# Tuning a nanobody against a glutathione S-transferase domain protein

The starting design is a nanobody that lays its three binding loops, the CDRs, and part of its framework against a glutathione S-transferase domain protein from Actinomycetes.

Target: MIFHLAFVADWDAAQAPGEYTVSTRGASLADVGFIHCSTAEQWRGVRERFYADVLAADLVLLSIDPTGLDVRHEPPAPGAEELFPHLYGPLPVSAVTGTAPVE

Starting nanobody: QVQLQESGGGLVQAGGSLRLSCAASGNTDKIYYMGWYRQAPGKEREFVAAILKSGIIDYADSVKGRFTISRDNAKNTVYLQMNSLKPEDTAVYYCASNEYVYWGQGTQVTVSS

Predicted starting complex, target first:
């Protein structure tokens, strides 16, 4: 199980086409080449560092079943030791098994 | 696309000061976060300081009170004023924007004892 912090508006927009293509805040899948994801232990740190100025009501936490998806656990930068799940490709809405409010 | 260029690194004696700059160019209206990271030989890259578009600032504990981050929005440039430098601050300093999306090439800071 991997997780993704999504803006509510982006998650809503993904329903009709059936896939989600935002990599992270300010960057699309096309810009980056993969969707930034987190483990259960990592997503709060990402929220605190990169989304500190975003209202909790504007975010939703996606729970993603990685089965059948091209997920690679990679460092976010050369020389970093901590590995993050990177999803190479669009996120099918059907792979999202749950959503939760961000507190 | 965004390009980041660091400058201002160099050799300085312990207790001295340096000011690093990170100039952003390209599609800069999507930048909400500018941060400094550093990597010493044989160590992992670590967070130093960041400033959000909203004005929120964050520092690593190891640099609080010694380093100051600031921004010039007209120049799309972020500065890191590093005071009271210690040999343990020796590293390549990297500028990054957003969640690890764009990185500069790095600038070397060497603090001699």
């Amino acid at each position: 199980m991997i997780f993704h912090l999504a803006f509510v508006a982006d998650w809503d927009a993904a329903q009709a086409p059936g896939e989600y293509t935002v990599s992270t805040r300010g960057a699309s899948l096309a810009d980056v080449g993969f969707i930034h994801c987190s483990t259960a232990e990592q997503w709060r740190g990402v929220r605190e560092r990169f989304y500190a100025d975003v209202l909790a009501a504007d975010l939703v936490l996606l729970s993603i079943d990685p089965t059948g998806l091209d997920v690679r656990h990679e460092p976010p930068a050369p020389g970093a030791e901590e590995l993050f799940p990177h999803l190479y490709g669009p996120l099918p809405v059907s792979a999202v098994t749950g959503t939760a409010p961000v507190e | 696309q965004v390009q980041l260029q660091e400058s201002g690194g160099g050799l300085v004696q312990a207790g001295g000061s340096l000011r690093l700059s990170c100039a952003a160019s390209g599609n800069t209206d999507k930048i909400y976060y500018m941060g400094w990271y550093r990597q010493a030989p044989g160590k992992e890259r670590e967070f130093v300081a960041a400033i959000l578009k909203s004005g929120i600032i964050d520092y690593a504990d190891s640099v609080k009170g010694r380093f100051t981050i600031s921004r010039d929005n007209a120049k799309n440039t972020v500065y890191l004023q590093m005071n009271s430098l210690k040999p343990e601050d020796t590293a390549v300093y990297y500028c990054a924007s957003n969640e690890y999306v764009y990185w500069g090439q790095g600038t070397q800071v060497t603090v001699s004892s």

CDR1 sits against the target's Arg25, Arg49 and Phe50, and CDR2 against its Ala52 and Asp53. CDR3 reaches the target's Thr24, His36, Phe50 and Pro76, while the framework rests along target residues 77 to 81. Numbering is sequential along each chain, not by an antibody scheme.

Every structure and binding effect here is computed, not measured. Each mutant is compared with its parent, the best design so far.

1. Is the binder weaker or stronger with isoleucine in place of Ala50 and tryptophan in place of Tyr100? Ala50 in CDR2 has no steady contact, while Tyr100 in CDR3 touches the target's Phe50 and Pro76. Far weaker, the prediction says. Ile50 reaches the target's Arg49 and Phe50, and Trp100 adds Phe84, but the binder's Tyr32 and Tyr33 each lose a contact.

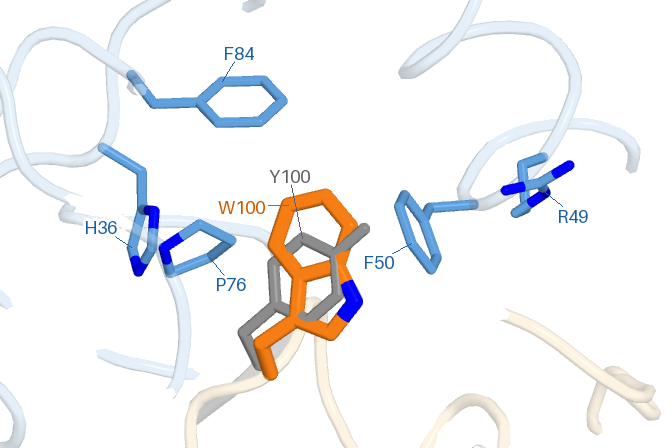
Tryptophan in place of Tyr100 near the target's His36, Phe50, Pro76 and Phe84, with the old side chain gray, the new one orange and target residues blue. Here and below, any dashes link polar atoms that lie close in one sampled model; the text follows the consensus of the predictions, so the two can differ.

2. Does isoleucine in place of the uninvolved Ala50 help, hurt or do nothing on its own? It is predicted to hurt badly. Ile50 meets the target's Phe50, but again the binder's Tyr32 loses Phe50 and Tyr33 loses Arg49. The added bulk may crowd these tyrosines, and it suffices for a large loss without Trp100.

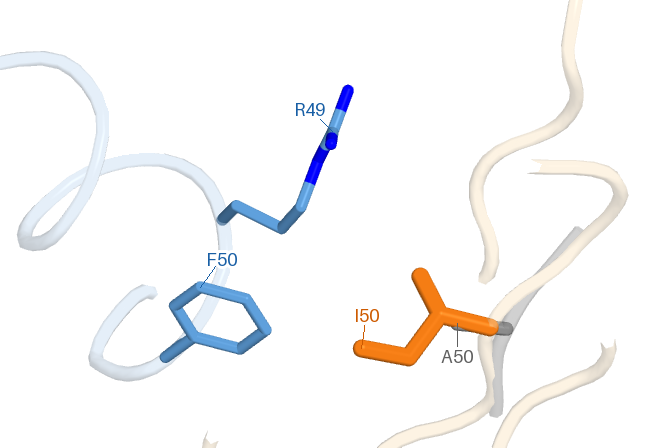
Isoleucine in place of Ala50, by the target's Arg49 and Phe50.

3. Would aspartate in place of Tyr33, a CDR1 residue lying against the target's Arg49 and Phe50, be a gain or a loss? A predicted gain, and this mutant becomes the parent. Asp33 still touches Phe50, the binder's Leu52 settles onto Phe50 and Ala52, and its Asp58 forms a salt bridge with Arg49. Removing the ring probably lets CDR2 fit closer.

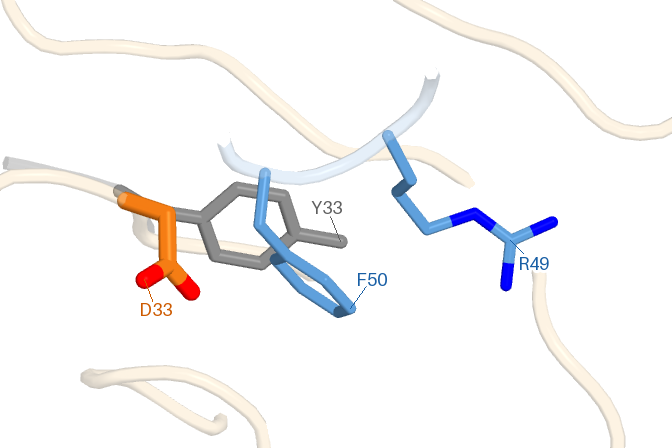
Aspartate in place of Tyr33, by the target's Arg49 and Phe50.

4. What does isoleucine in place of both Ala50 and Tyr100 do to the complex? Ala50 still lacks a steady partner, and Tyr100 now touches the target's Phe50, Pro76 and Phe84. The pair strengthens the modelled complex and is carried forward. Ile50 covers the target's Arg49 and Phe50, while Ile100 keeps only Phe84. Perhaps the smaller Asp33 leaves room for Ile50, though neither mutation is isolated here.

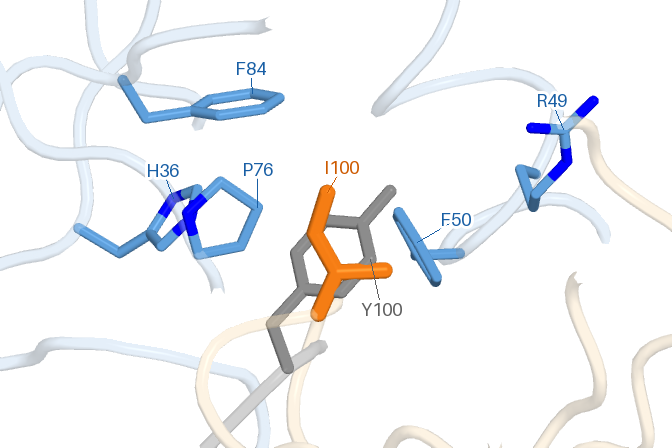
Isoleucine in place of Tyr100, near the target's Phe50, Pro76 and Phe84.

5. True or false: tyrosine in place of Asn98 and asparagine in place of Glu99 would cost binding? In CDR3, Asn98 hydrogen-bonds to the target's Thr24, and Glu99 to its Arg25, His36 and Tyr51. True, and the predicted loss is large. Tyr98 lies against the target's His36, Val46 and Phe50, while Asn99 bonds only to Thr24 and Arg25. The ring seems to take over space from the lost polar network.

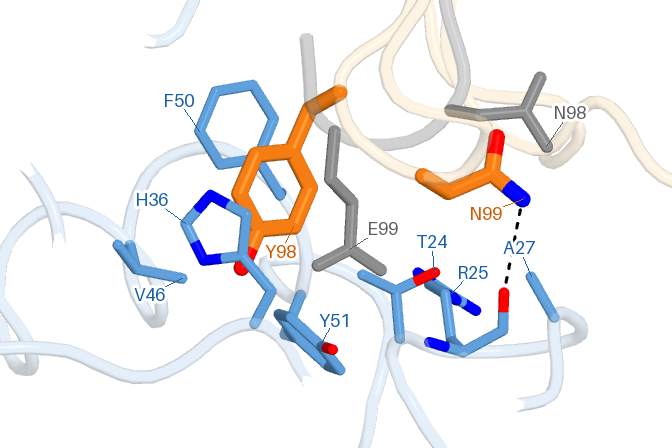
Tyrosine in place of Asn98 and asparagine in place of Glu99 near the target's Thr24, His36 and Tyr51, with the old binder laid onto the new pose.

6. What follows from glutamine in place of Glu99, which bonds to the target's Arg25, His36 and Tyr51? Predicted binding is essentially unaltered, so the parent stays. Gln99 still bonds to His36 and Tyr51, suggesting that reach and hydrogen bonding matter more here than charge.

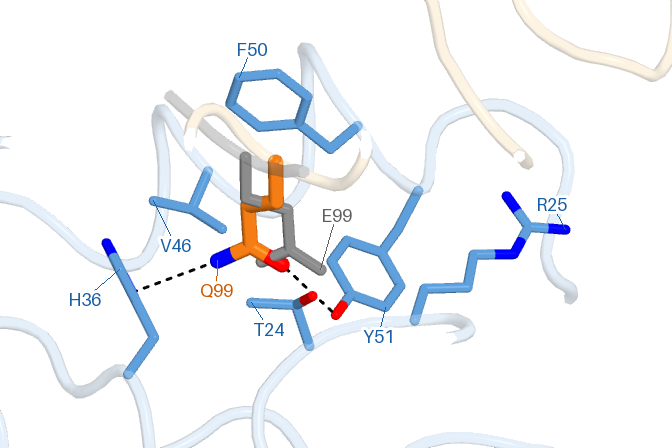
Glutamine in place of Glu99, near the target's His36, Phe50 and Tyr51.

7. Is the binder weaker or stronger with isoleucine in place of Tyr32 and phenylalanine in place of Leu52? Tyr32 hydrogen-bonds to the target's Arg25 and Asp53, and Leu52 touches its Phe50. Much weaker, as modelled. Ile32 touches Arg25 but forms neither bond. Phe52 adds Asp53, yet the binder's Asp33 loses Phe50 and Ile50 loses Arg49, possibly through crowding.

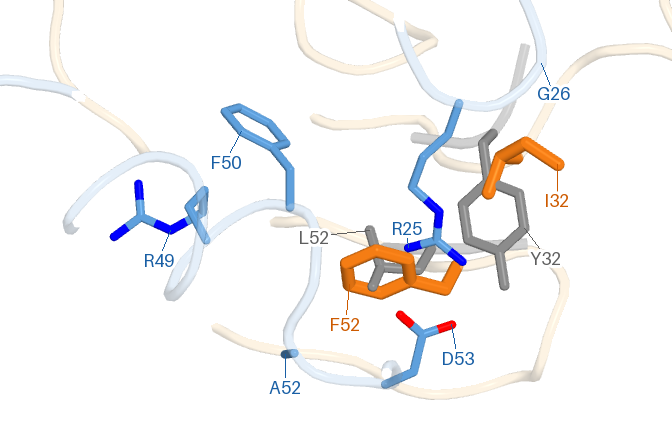
Isoleucine in place of Tyr32 and phenylalanine in place of Leu52, near the target's Arg25, Phe50 and Asp53.

8. Do tryptophan in place of Ile100 and alanine in place of Val101 help, hurt or neither? Ile100 touches the target's Phe84, and Val101 its Phe34 and His36. They are predicted to help, and both join the parent. Trp100 spans the target's His36, Phe50, Pro76 and Phe84, while Ala101 hardly meets the target. A broad ring plausibly suits this largely aromatic patch, though the smaller neighbor may also contribute.

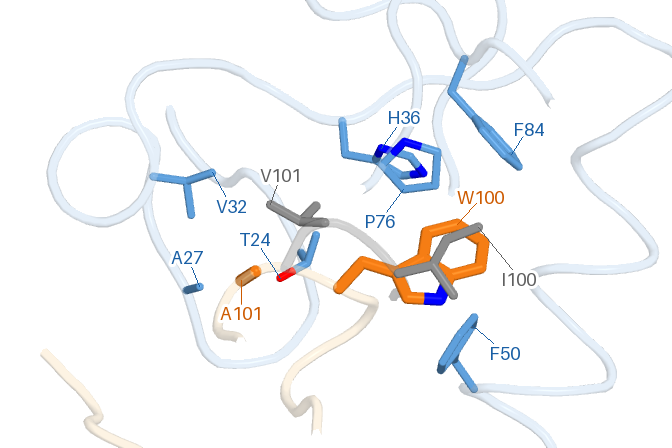
Tryptophan in place of Ile100 and alanine in place of Val101, near the target's His36, Phe50, Pro76 and Phe84.

9. Would asparagine in place of Tyr32 and tryptophan in place of Tyr102 be a gain or a loss? Tyr32 now rests on the target's Arg25 and Gly26, and Tyr102 in CDR3 on its Ala27. A computed loss. Trp102 adds the target's Asp31, but Asn32 gives up Gly26, and the binder's Arg45 loses a backbone bond to Gly79. Either mutation could be responsible.

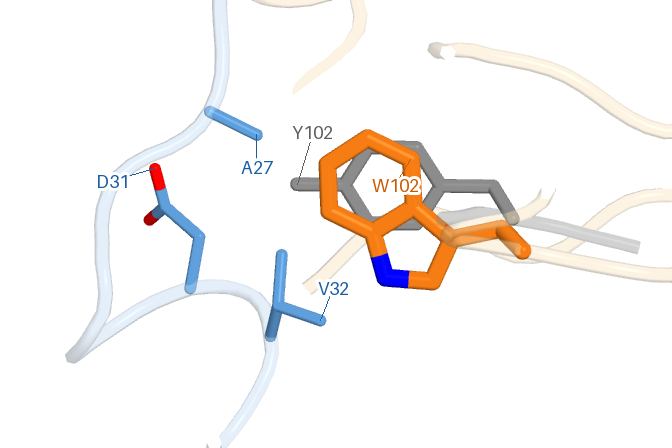
Tryptophan in place of Tyr102, by the target's Ala27, Asp31 and Val32.

10. What does serine in place of Tyr102, removing the ring beside the target's Ala27, do to the complex? It weakens the predicted complex. Ser102 makes no lasting contact, so it is probably too short to cover Ala27.

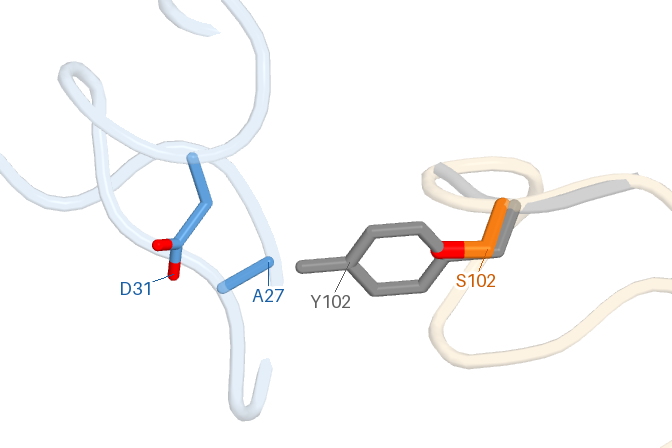
Serine in place of Tyr102, by the target's Ala27 and Asp31.

11. True or false: phenylalanine in place of Tyr32, which lies on the target's Arg25 and Gly26, would cost binding? False; predicted binding is retained, and the parent stays. Phe32 keeps both contacts, so the hydroxyl appears dispensable in this parent.

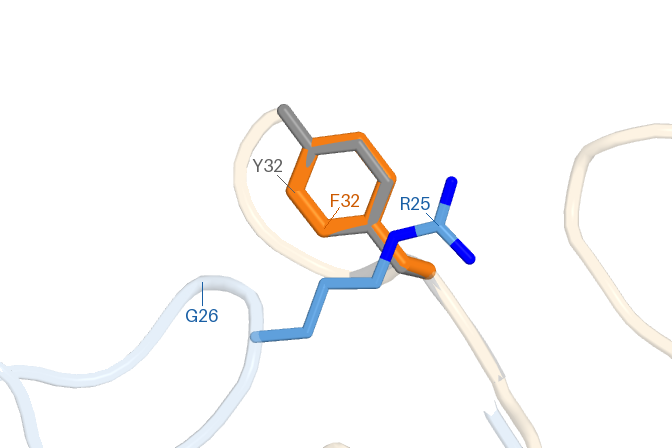
Phenylalanine in place of Tyr32, by the target's Arg25 and Gly26.

12. How does binding respond to tryptophan in place of Ile50 and threonine in place of Ile56? In CDR2, Ile50 covers the target's Arg49 and Phe50, and Ile56 its Ala52 and Asp53. Modelled binding is reduced. Trp50 keeps the same partners, Thr56 only grazes its own, and the binder's Asp33 loses Phe50. Bulk at 50 or polarity at 56 may be the cause.

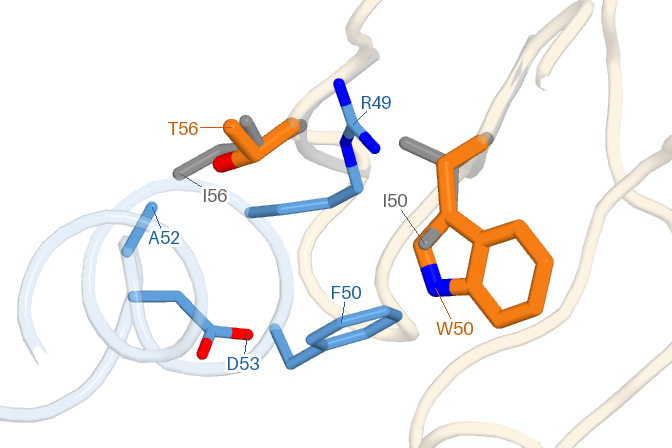
Tryptophan in place of Ile50 and threonine in place of Ile56, near the target's Arg49, Phe50, Ala52 and Asp53.

13. Is the binder weaker or stronger with threonine in place of Tyr32 and serine in place of Asp33? The old pair touches the target's Arg25, Gly26 and Phe50. It is predicted to be far weaker. Thr32 bonds to the Arg25 backbone but loses Gly26, and Ser33 scarcely reaches Phe50. Shrinking both likely leaves CDR1 covering too little.

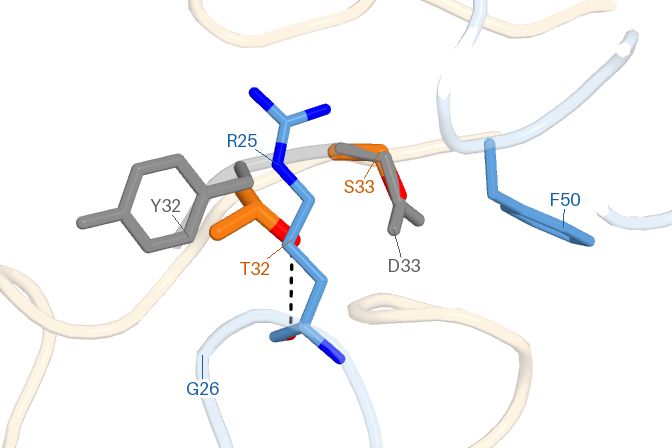
Threonine in place of Tyr32 and serine in place of Asp33, near the target's Arg25, Gly26 and Phe50.

14. Do arginine in place of Lys30 and isoleucine in place of Leu52 help, hurt or neither? Lys30 in CDR1 touches the target's Gly26, and Leu52 its Phe50, Ala52 and Asp53. They hurt, by the calculation. Arg30 trades Gly26 for a salt bridge with the target's Asp31, and Ile52 loses Ala52. The bridge apparently fails to make up for the lost packing.

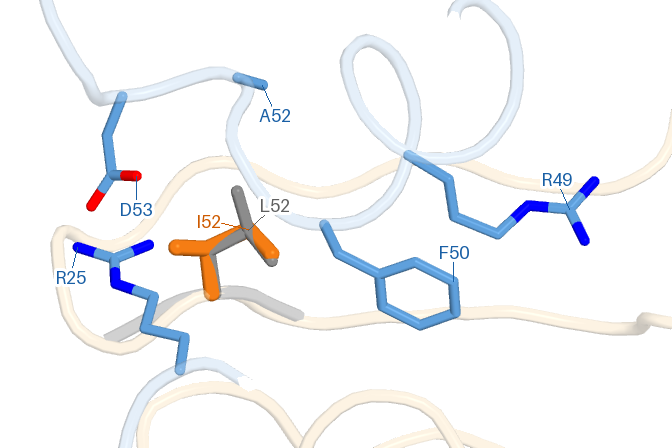
Isoleucine in place of Leu52, by the target's Phe50, Ala52 and Asp53.

15. Would aspartate in place of Asn98, which bonds to the target's Thr24 and the backbone of Arg25, be a gain or a loss? A large predicted loss. Asp98 keeps its backbone bond to Thr24 but loses the one to Arg25. Asparagine's amide can donate a hydrogen bond to a backbone carbonyl and a carboxylate cannot, which may explain the drop.

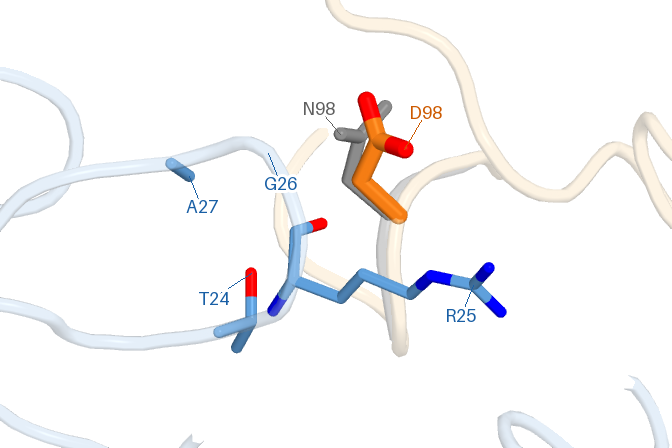
Aspartate in place of Asn98, beside the target's Thr24, Arg25 and Gly26.

16. What does leucine in place of Trp100, the ring spanning the target's His36, Phe50, Pro76 and Phe84, do to the complex? It weakens it in the model. Leu100 misses His36, and the binder's Arg45 loses its hold on Ala77 and Gly79. In this parent, the larger ring seems to fill the site better.

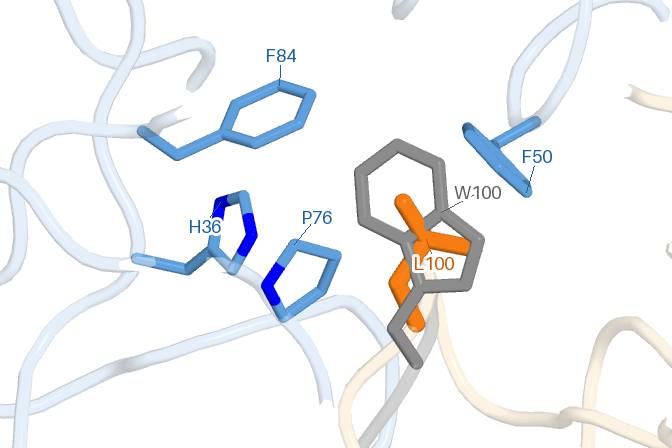
Leucine in place of Trp100, among the target's His36, Phe50, Pro76 and Phe84.

17. True or false: threonine in place of Lys30 and arginine in place of Tyr102 would cost binding? These positions rest on the target's Gly26 and Ala27, respectively. True, binding is predicted to fall. Thr30 only brushes Gly26, and Arg102 makes little contact with Ala27 or Asp31. Looser packing on this target loop is the likely reason.

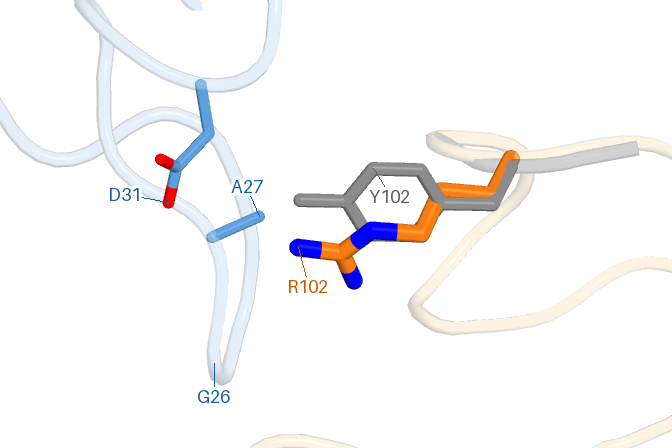
Arginine in place of Tyr102, by the target's Gly26, Ala27 and Asp31.

18. What follows from valine in place of Ile56, which lies against the target's Ala52 and Asp53? Computed binding is about the same, and the parent stays. Val56 touches both only faintly, so close packing here seems to add little.

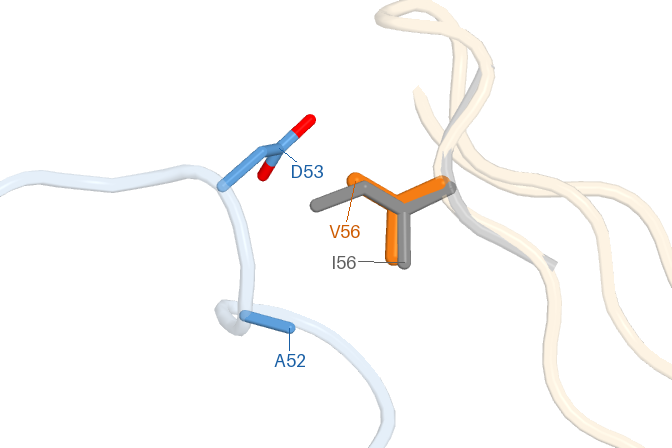
Valine in place of Ile56, by the target's Ala52 and Asp53.

The best design overall is mutant 8, carrying Asp33, Ile50, Trp100 and Ala101. Its interface is confidently modelled, and it is predicted to bind far better than the start.

Final nanobody: QVQLQESGGGLVQAGGSLRLSCAASGNTDKIYDMGWYRQAPGKEREFVAIILKSGIIDYADSVKGRFTISRDNAKNTVYLQMNSLKPEDTAVYYCASNEWAYWGQGTQVTVSS

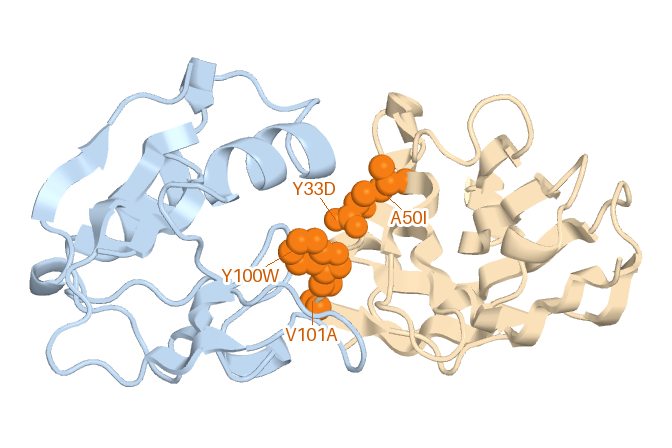
The whole final complex, with the target pale blue, the binder pale orange and side chains that differ from the start as orange spheres.

The predictions favor a binder that surrounds the target's Phe50 without crowding it: aspartate rather than tyrosine at 33, isoleucine at 50 alongside that aspartate, leucine at 52, and tryptophan at 100 reaching His36, Pro76 and Phe84, with alanine beside it. They favor asparagine at 98 for the target's backbone, and glutamate or glutamine at 99 for its His36 and Tyr51. Along the target's Arg25 to Ala27, they favor tyrosine at 102 and an aromatic ring at 32, although non-aromatic replacements at 32 appear only in double mutants. Position 56 accepts isoleucine or valine.

The predictions argue against isoleucine at 50 while Tyr33 remains, aspartate at 98, and shrinking Trp100 or Tyr102.